Mutating a nanobody against a DUF2190 protein

The target is a DUF2190 domain-containing protein from Rhodobacterales: MTMFKTPYAKGLLTPPTPYVAGAEMVAIYTFAFTKAYSAATDIIELGPLPGGAKLTGATLIGDGLGALTADVGLMTGESGALADSEGSQRALTTALLFDAASVNDNESNATLGACLGIPAEIAARGIGATLSGNVAAGAAKTLTLLLRYTF

The starting nanobody, numbered sequentially along its chain, is: QVQLQQSGGGLVQAGGSLRLSCAASGRDFYPIYTGWFRQAPGKEREFVGGINMQDGETTYADSVRGRFTISRDDAKATVYLQMNSLKPEDTAVYYCATKVIILEYGKYRLYTIWGQGTQVTVSS

Modelled complex:
């Protein structure tokens, strides 16, 4: 049982914030499968939706993953935390940006409705992903999320 | 357009070292991952190692772990493969490849850009 994290999810890197109000920012969160992923137990925290940010779009890109799908959305617990507020494994909530979206060497865009259904909040919230199947560790296998947002 | 220019190959004695370079040029692209690959005559192209362009985390194939090191110089937009303790079985054409994200007609697209290849020959 592994919760994988990008450097952004670990808090080692910070997504962009604007110097002017209303500017659209793009955060790019890339996870590389340097270790095996198990669909039965594992989750990937891709990075935060920054506090105060309002989503304007999201793009999910899978490369080298094969004929898998991904669920991507807000996670339980605090952004970057090891566990949820009750000490349990963090999981995806029902607030999904992508529901079984293909990651088979393709790009998918979140619907406008999915983006609008996630309101801005003061606290940053973690965005996570689960895959429909196992991924063996391998050369240049990646899952990338591009978030577009304003303040 | 994005292009990768390779340099640094050649002939070296077993036990020696070489450093390969992979320099990116172009505008309006976002590199996310760079990999090194090699192909010996009559064999399939195999992964050597790679670097996550966002955090610098590296991975290596078992056959080169401990002998090869990937690094980068962001000011020169260049990724390096330092090859030490070279063996005759390391003889191959070496390729770099970079995954980039480009915004085209309102959509983000992922492309893999390949370098031209450089020959590395290790004599016994």
């Amino acid at each position: 049982m592994t919760m994988f994290k990008t450097p952004y999810a670990k808090g080692l890197l910070t997504p962009p914030t604007p110097y002017v109000a209303g500017a659209e920012m793009v955060a790019i969160y890339t996870f590389a499968f340097t270790k095996a992923y198990s669909a039965a137990t594992d989750i990937i925290e891709l990075g935060p939706l920054p506090g105060g940010a309002k989503l304007t779009g999201a793009t999910l890109i899978g490369d080298g993953l094969g004929a898998l799908t991904a669920d991507v959305g807000l996670m339980t617990g605090e952004s970057g935390a090891l566990a949820d507020s009750e000490g349990s494994q963090r999981a995806l909530t029902t607030a999904l940006l992508f529901d079984a979206a293909s990651v088979n060497d393709n790009e998918s865009n979140a619907t406008l409705g999915a983006c609008l259904g996630i309101p801005a909040e003061i606290a940053a919230r973690g965005i996570g992903a689960t895959l429909s199947g196992n991924v063996a560790a391998g050369a240049a296998k990646t899952l990338t999320l591009l978030l577009r947002y304003t303040f | 357009q994005v292009q990768l220019q390779q340099s640094g190959g050649g002939l070296v004695q077993a036990g020696g070292s070489l450093r390969l370079s992979c320099a990116a040029s172009g505008r309006d692209f976002y590199p996310i991952y760079t990999g090194w690959f090699r192909q010996a005559p009559g064999k399939e192209r195999e992964f050597v190692g790679g670097i996550n362009m966002q955090d610098g985390e590296t991975t290596y194939a078992d056959s080169v772990r401990g002998r090869f090191t990937i690094s980068r110089d962001d000011a020169k937009a260049t990724v390096y493969l330092q090859m030490n303790s070279l063996k005759p079985e390391d003889t191959a054409v070496y390729y770099c490849a970079t995954k980039v994200i480009i915004l085209e007609y309102g959509k983000y697209r992922l492309y893999t850009i390949w370098g031209q290849g450089t020959q590395v020959t290790v004599s016994s």

All structures and outcomes here are computed predictions, not measurements.

What happens when the starting nanobody, our first reference, takes the mutations I32N and K99N? I32 in CDR1 rests on target T30, while K99 in CDR3 forms a salt bridge with target D63 and hydrogen bonds to T142 and the A140 backbone.

Result: The modelled interface deteriorates sharply, leaving no reliable pose. Short, neutral asparagine probably cannot replace lysine's reach and charge, though I32N may share the blame.

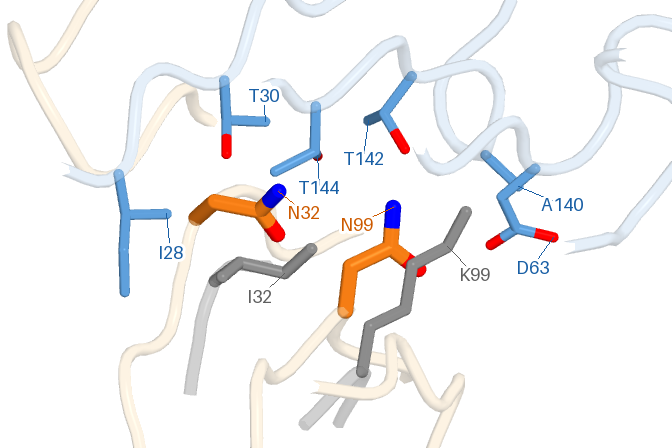
K99N and I32N near target T30, D63 and A140, with old side chains gray, new ones orange and target residues blue. Each close-up shows one of several predicted models, with close polar atoms joined by dashes; only those that persist from model to model count as bonds in the text.

What about Y30R, Y33R and Q54D? The CDR1 tyrosines touch target I28 and A140 respectively, and Q54 in CDR2 hydrogen bonds to the target backbone at I28 and T30.

Result: A large deterioration follows, and the nanobody's placement becomes uncertain. New charges may be costly against these uncharged partners.

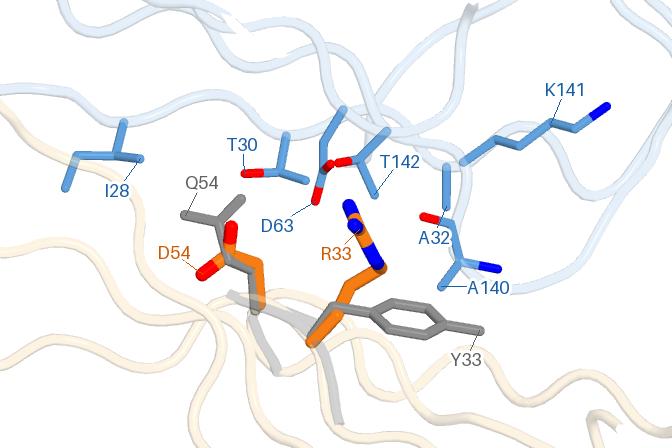
Y33R and Q54D, overlaid on the reference pose, near target I28, T30 and A140.

How do Y30T and L110Y fare? Y30 lies against target I28. L110 in CDR3 contacts target I61 and D63 and makes a backbone hydrogen bond with E107.

Result: The modelled interface deteriorates badly, with no trustworthy pose. Threonine may cover too little of target I28, or tyrosine may crowd the leucine's site.

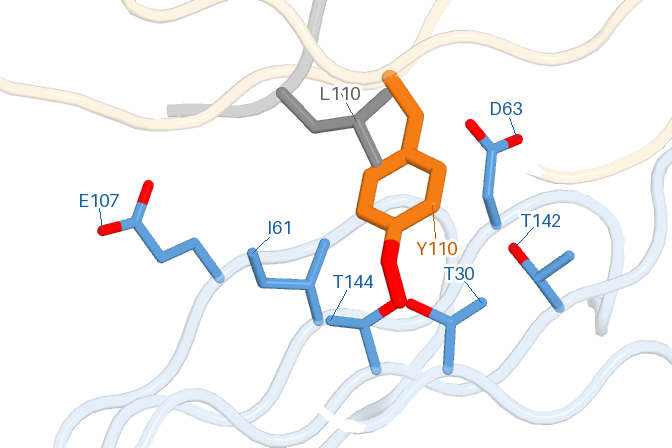
L110Y beside target I61, D63 and E107.

What do P31I and Q54N do? P31 in CDR1 has no consistent target contact, whereas Q54 bonds to the target strand carrying I28 and T30.

Result: The modelled interface improves, and this variant becomes the reference. N54 keeps the backbone bonds and adds target Y8, while I31 still has no steady partner. Binder N52 gains a bond to the target T30 backbone and K99 settles against target T142, though I101 loses target L146. A shorter amide or the removal of proline may let the loops seat better.

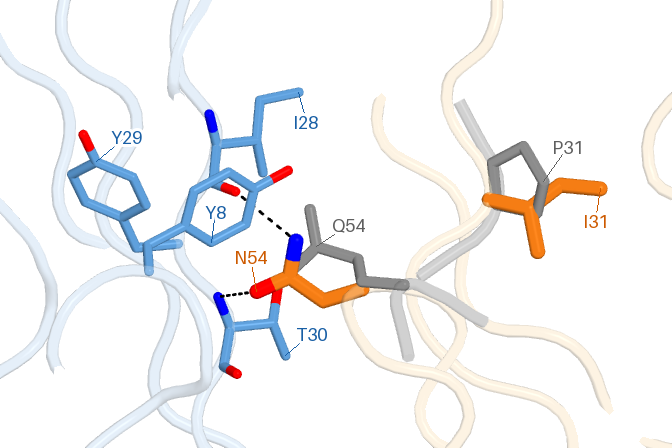
Q54N and P31I near target Y8, I28 and T30.

What follows from Y33D, I101R and Y108F? Y33 now touches target A140 and T142. In CDR3, I101 meets target I61, and Y108 lies on target L146 and R148.

Result: The deterioration is severe, and no dependable pose emerges. Charging two packing residues is a plausible cause, although the lost Y108 hydroxyl could also matter.

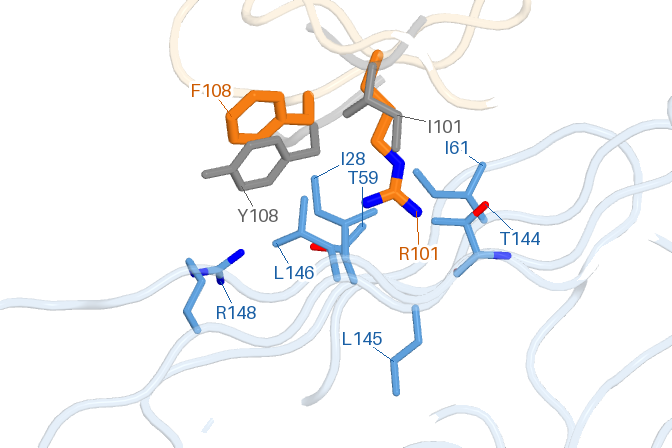
I101R and Y108F, overlaid on the reference pose, near target I61, L146 and R148.

What if the replacements are hydrophobic, as in Y30L, Y33W and Y108L? In order, these tyrosines cover target I28, the A140 and T142 pair, and the L146 and R148 pair.

Result: The modelled interface deteriorates greatly. Shape may matter as well as hydrophobicity, but without a credible pose or separate tests, no single mutation can be blamed.

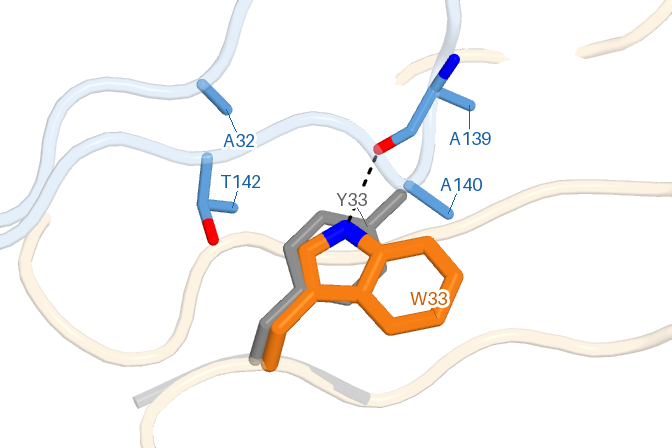
Y33W beside target A32, A139, A140 and T142.

How about Y33H, N52Q and Y108M? Y33 contacts target A140 and T142, N52 in CDR2 bonds to the target T30 backbone, and Y108 covers target L146 and R148.

Result: This variant deteriorates steeply and cannot be placed with confidence. Reduced aromatic surface or the longer amide could be responsible.

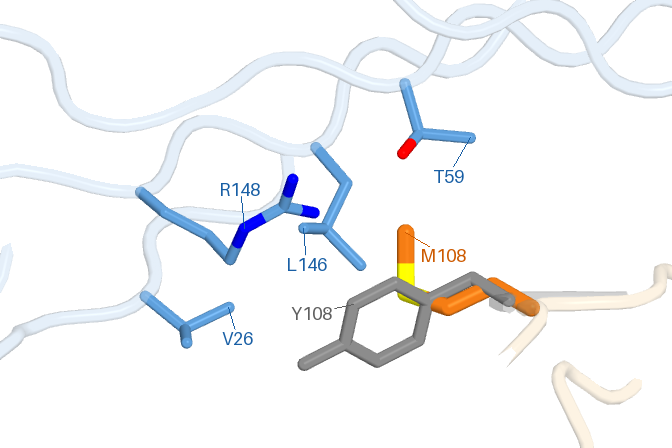
Y108M, overlaid on the reference pose, near target T59, L146 and R148.

What comes of M53R, N54Q and L103Y? Neither M53 in CDR2 nor L103 in CDR3 steadily contacts the target. N54 touches target Y8 and bonds to the I28 and T30 backbone.

Result: The modelled interface holds level, so the reference stays. Q54 keeps the backbone bonds but loses target Y8, and R53 and Y103 find no lasting partners. Binder E57 gains target T34 while I101 loses target I61, changes that may offset each other.

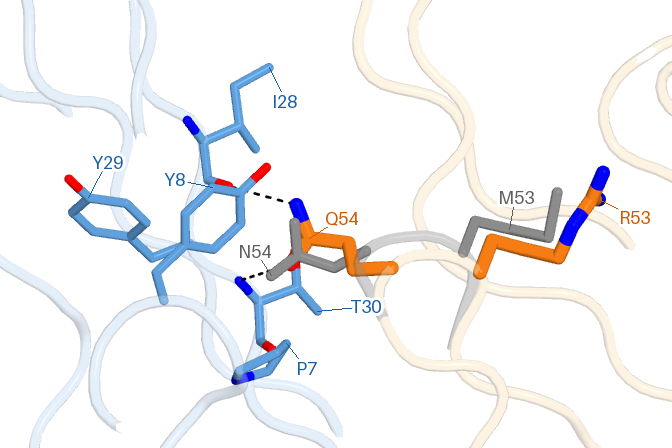
N54Q and M53R near target Y8, I28 and T30.

Where do Y30H, Y108V and T112R lead? Y30 sits on target I28, Y108 sits on target L146 and R148, and T112 in CDR3 grazes target D63.

Result: There is little net change, and the reference is kept. H30 retains target I28, V108 contacts target T59 and L146, and R112 forms salt bridges with target D63 and D105. Those bridges may compensate for lost packing on target R148 and T142.

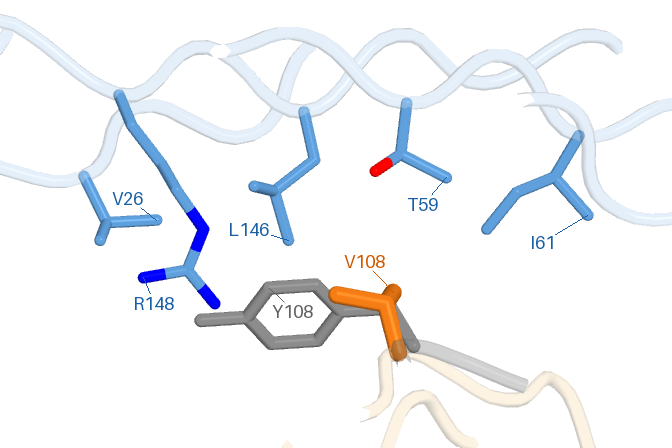
Y108V beside target T59, L146 and R148.

What is the effect of N52T, Y108F and R109Y? N52 bonds to the target T30 backbone, Y108 covers target L146 and R148, and neighbouring R109 pairs with target E107.

Result: The modelled interface deteriorates drastically, and the pose is unresolved. Losing the R109 salt bridge is one suspect. Y108F is another, since it also appears in an earlier collapse.

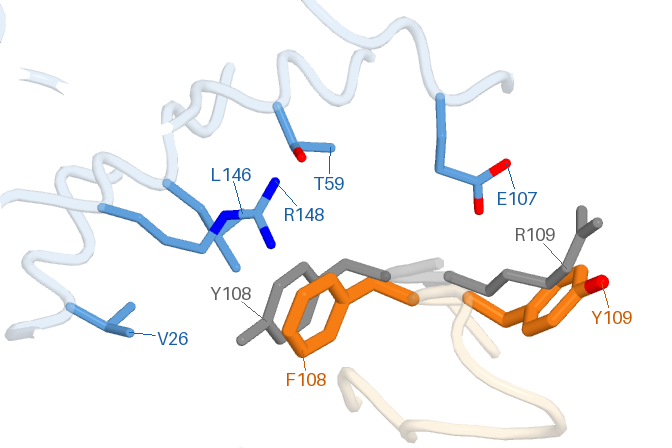
Y108F and R109Y near target E107, L146 and R148.

What does T112V do alone? The threonine only brushes target D63.

Result: The modelled interface improves, making this the reference. V112 is just as marginal to target D63, so contacts do not explain the gain. Replacing a hydroxyl with a methyl might help support CDR3.

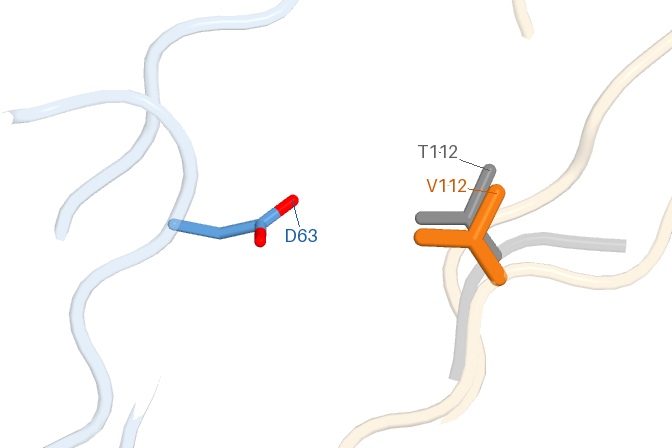
T112V beside target D63.

What happens with M53W, D55G and K107R? In CDR2, M53 lacks a regular partner and D55 leans on target P7. K107 in CDR3 skims target N109.

Result: The model shows an improvement, and all three mutations join the reference. W53 has no steady contact, G55 lightly touches target P7 and L13, and R107 grazes target E107 and N109. These contacts explain little, though glycine may ease the CDR2 turn.

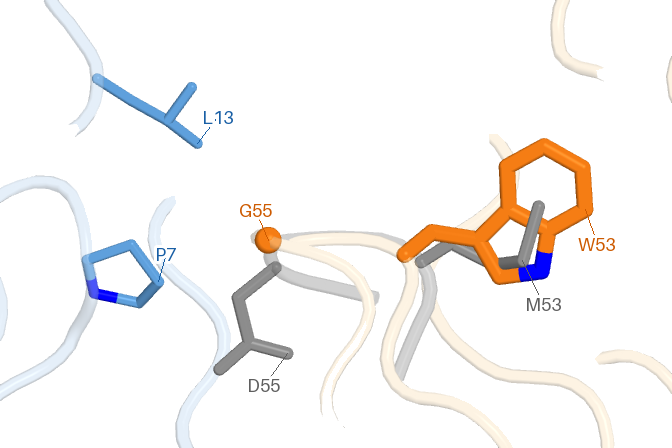
D55G and M53W near target P7 and L13.

How do Y33W, T34S and N52T play out? Y33 contacts target A32, A140 and T142, while binder T34 has no consistent partner. N52 touches target A32 and bonds to the T30 backbone.

Result: The modelled interface improves, giving a new reference. W33 lies against target A139, A140 and T142 and hydrogen bonds to the A139 backbone, and I32 gains target T144. T52 merely skims target A32, N54 loses packing on target Y29 and T30, and K99 loses packing on target A140.

Tryptophan's broad ring and NH donor plausibly outweigh these losses, though its effect is not isolated. Both Y33W and N52T appear in earlier collapses, so their value seems to depend on the surrounding sequence.

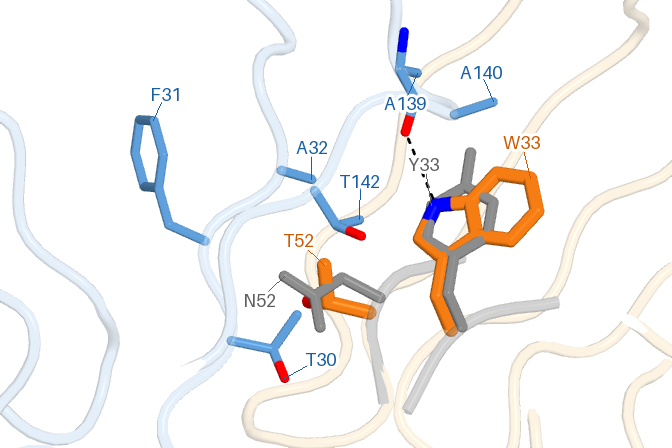
Y33W and N52T near target A32, A139, A140 and T142.

What about T52I and Y108L? T52 just reaches target A32, and Y108 spans target L146 and R148.

Result: The modelled interface deteriorates. I52 contacts target T30 and A32, but I32 loses target T30, and L108 trades target R148 for T59. The larger residue at 52 may displace CDR1, and leucine may be a poor substitute for the ring.

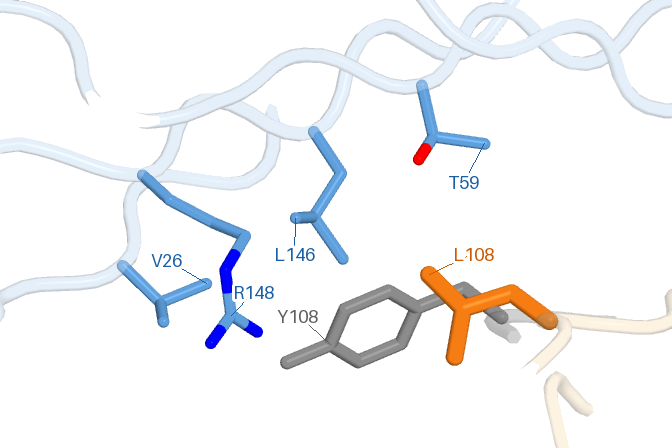
Y108L beside target T59, L146 and R148.

How do T52L and Y108N compare? Again, T52 grazes target A32, and Y108 rests on target L146 and R148.

Result: Despite new contacts, the modelled interface deteriorates. L52 touches target T30 and A32, while N108 contacts target T59 and L146 and hydrogen bonds to T59 and R148. Extra bulk at 52 or the missing ring at 108 could explain both this variant and the previous one.

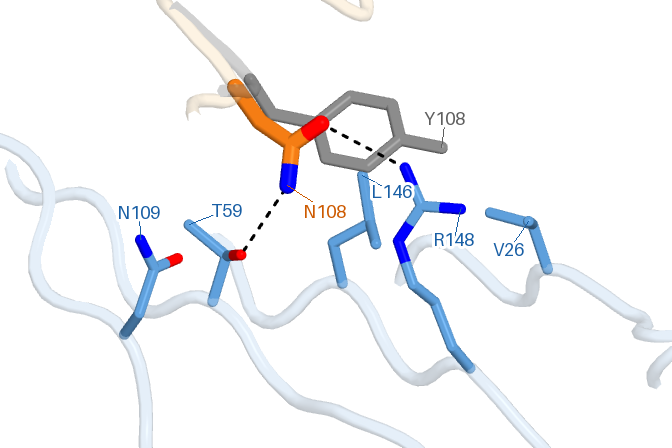
Y108N beside target T59, L146 and R148.

The best design carries P31I, Y33W, T34S, N52T, M53W, Q54N, D55G, K107R and T112V. Its modelled interface is confidently predicted and greatly improved over the start: QVQLQQSGGGLVQAGGSLRLSCAASGRDFYIIWSGWFRQAPGKEREFVGGITWNGGETTYADSVRGRFTISRDDAKATVYLQMNSLKPEDTAVYYCATKVIILEYGRYRLYVIWGQGTQVTVSS

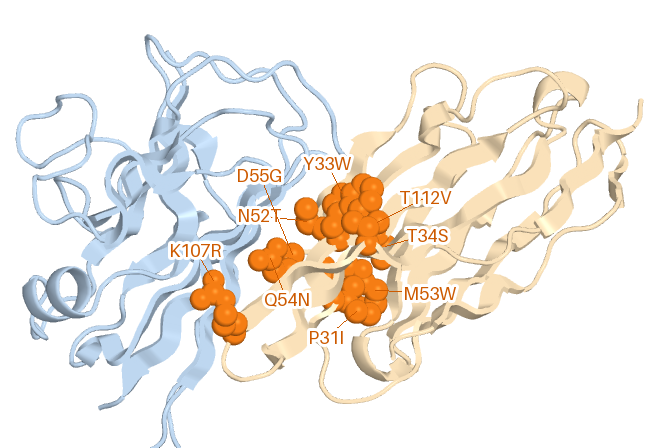
The final complex, with the target pale blue, the binder pale orange and side chains that differ from the start as orange spheres.

What does this target want from a binder? The predictions favor a CDR3 that combines positive charge with hydrophobic packing on the target's strands. K99 and R109 pair with target D63 and E107, while I101, Y108 and L110 cover the target patch of I61, L146 and R148. Tyrosine is the best-supported choice at 108, although valine breaks even alongside Y30H and T112R.

In CDR1, the predictions favor a ring at 30 over target I28, isoleucine at 32 against target T30 and T144, and, in this background, tryptophan at 33 on the target's A139 and A140 loop. Binder F47 and T59 also meet that loop. In CDR2, the preferred design has compact residues at 52, 54 and 55, with N54 on target Y8 and E57 paired with target K10.

The predictions disfavor variants that put charges at packing positions 30, 33 or 101, remove the charge at 99 or 109, or enlarge 52 or 110. Each of these warnings rests on combined mutations, so the contribution of any one position remains an inference.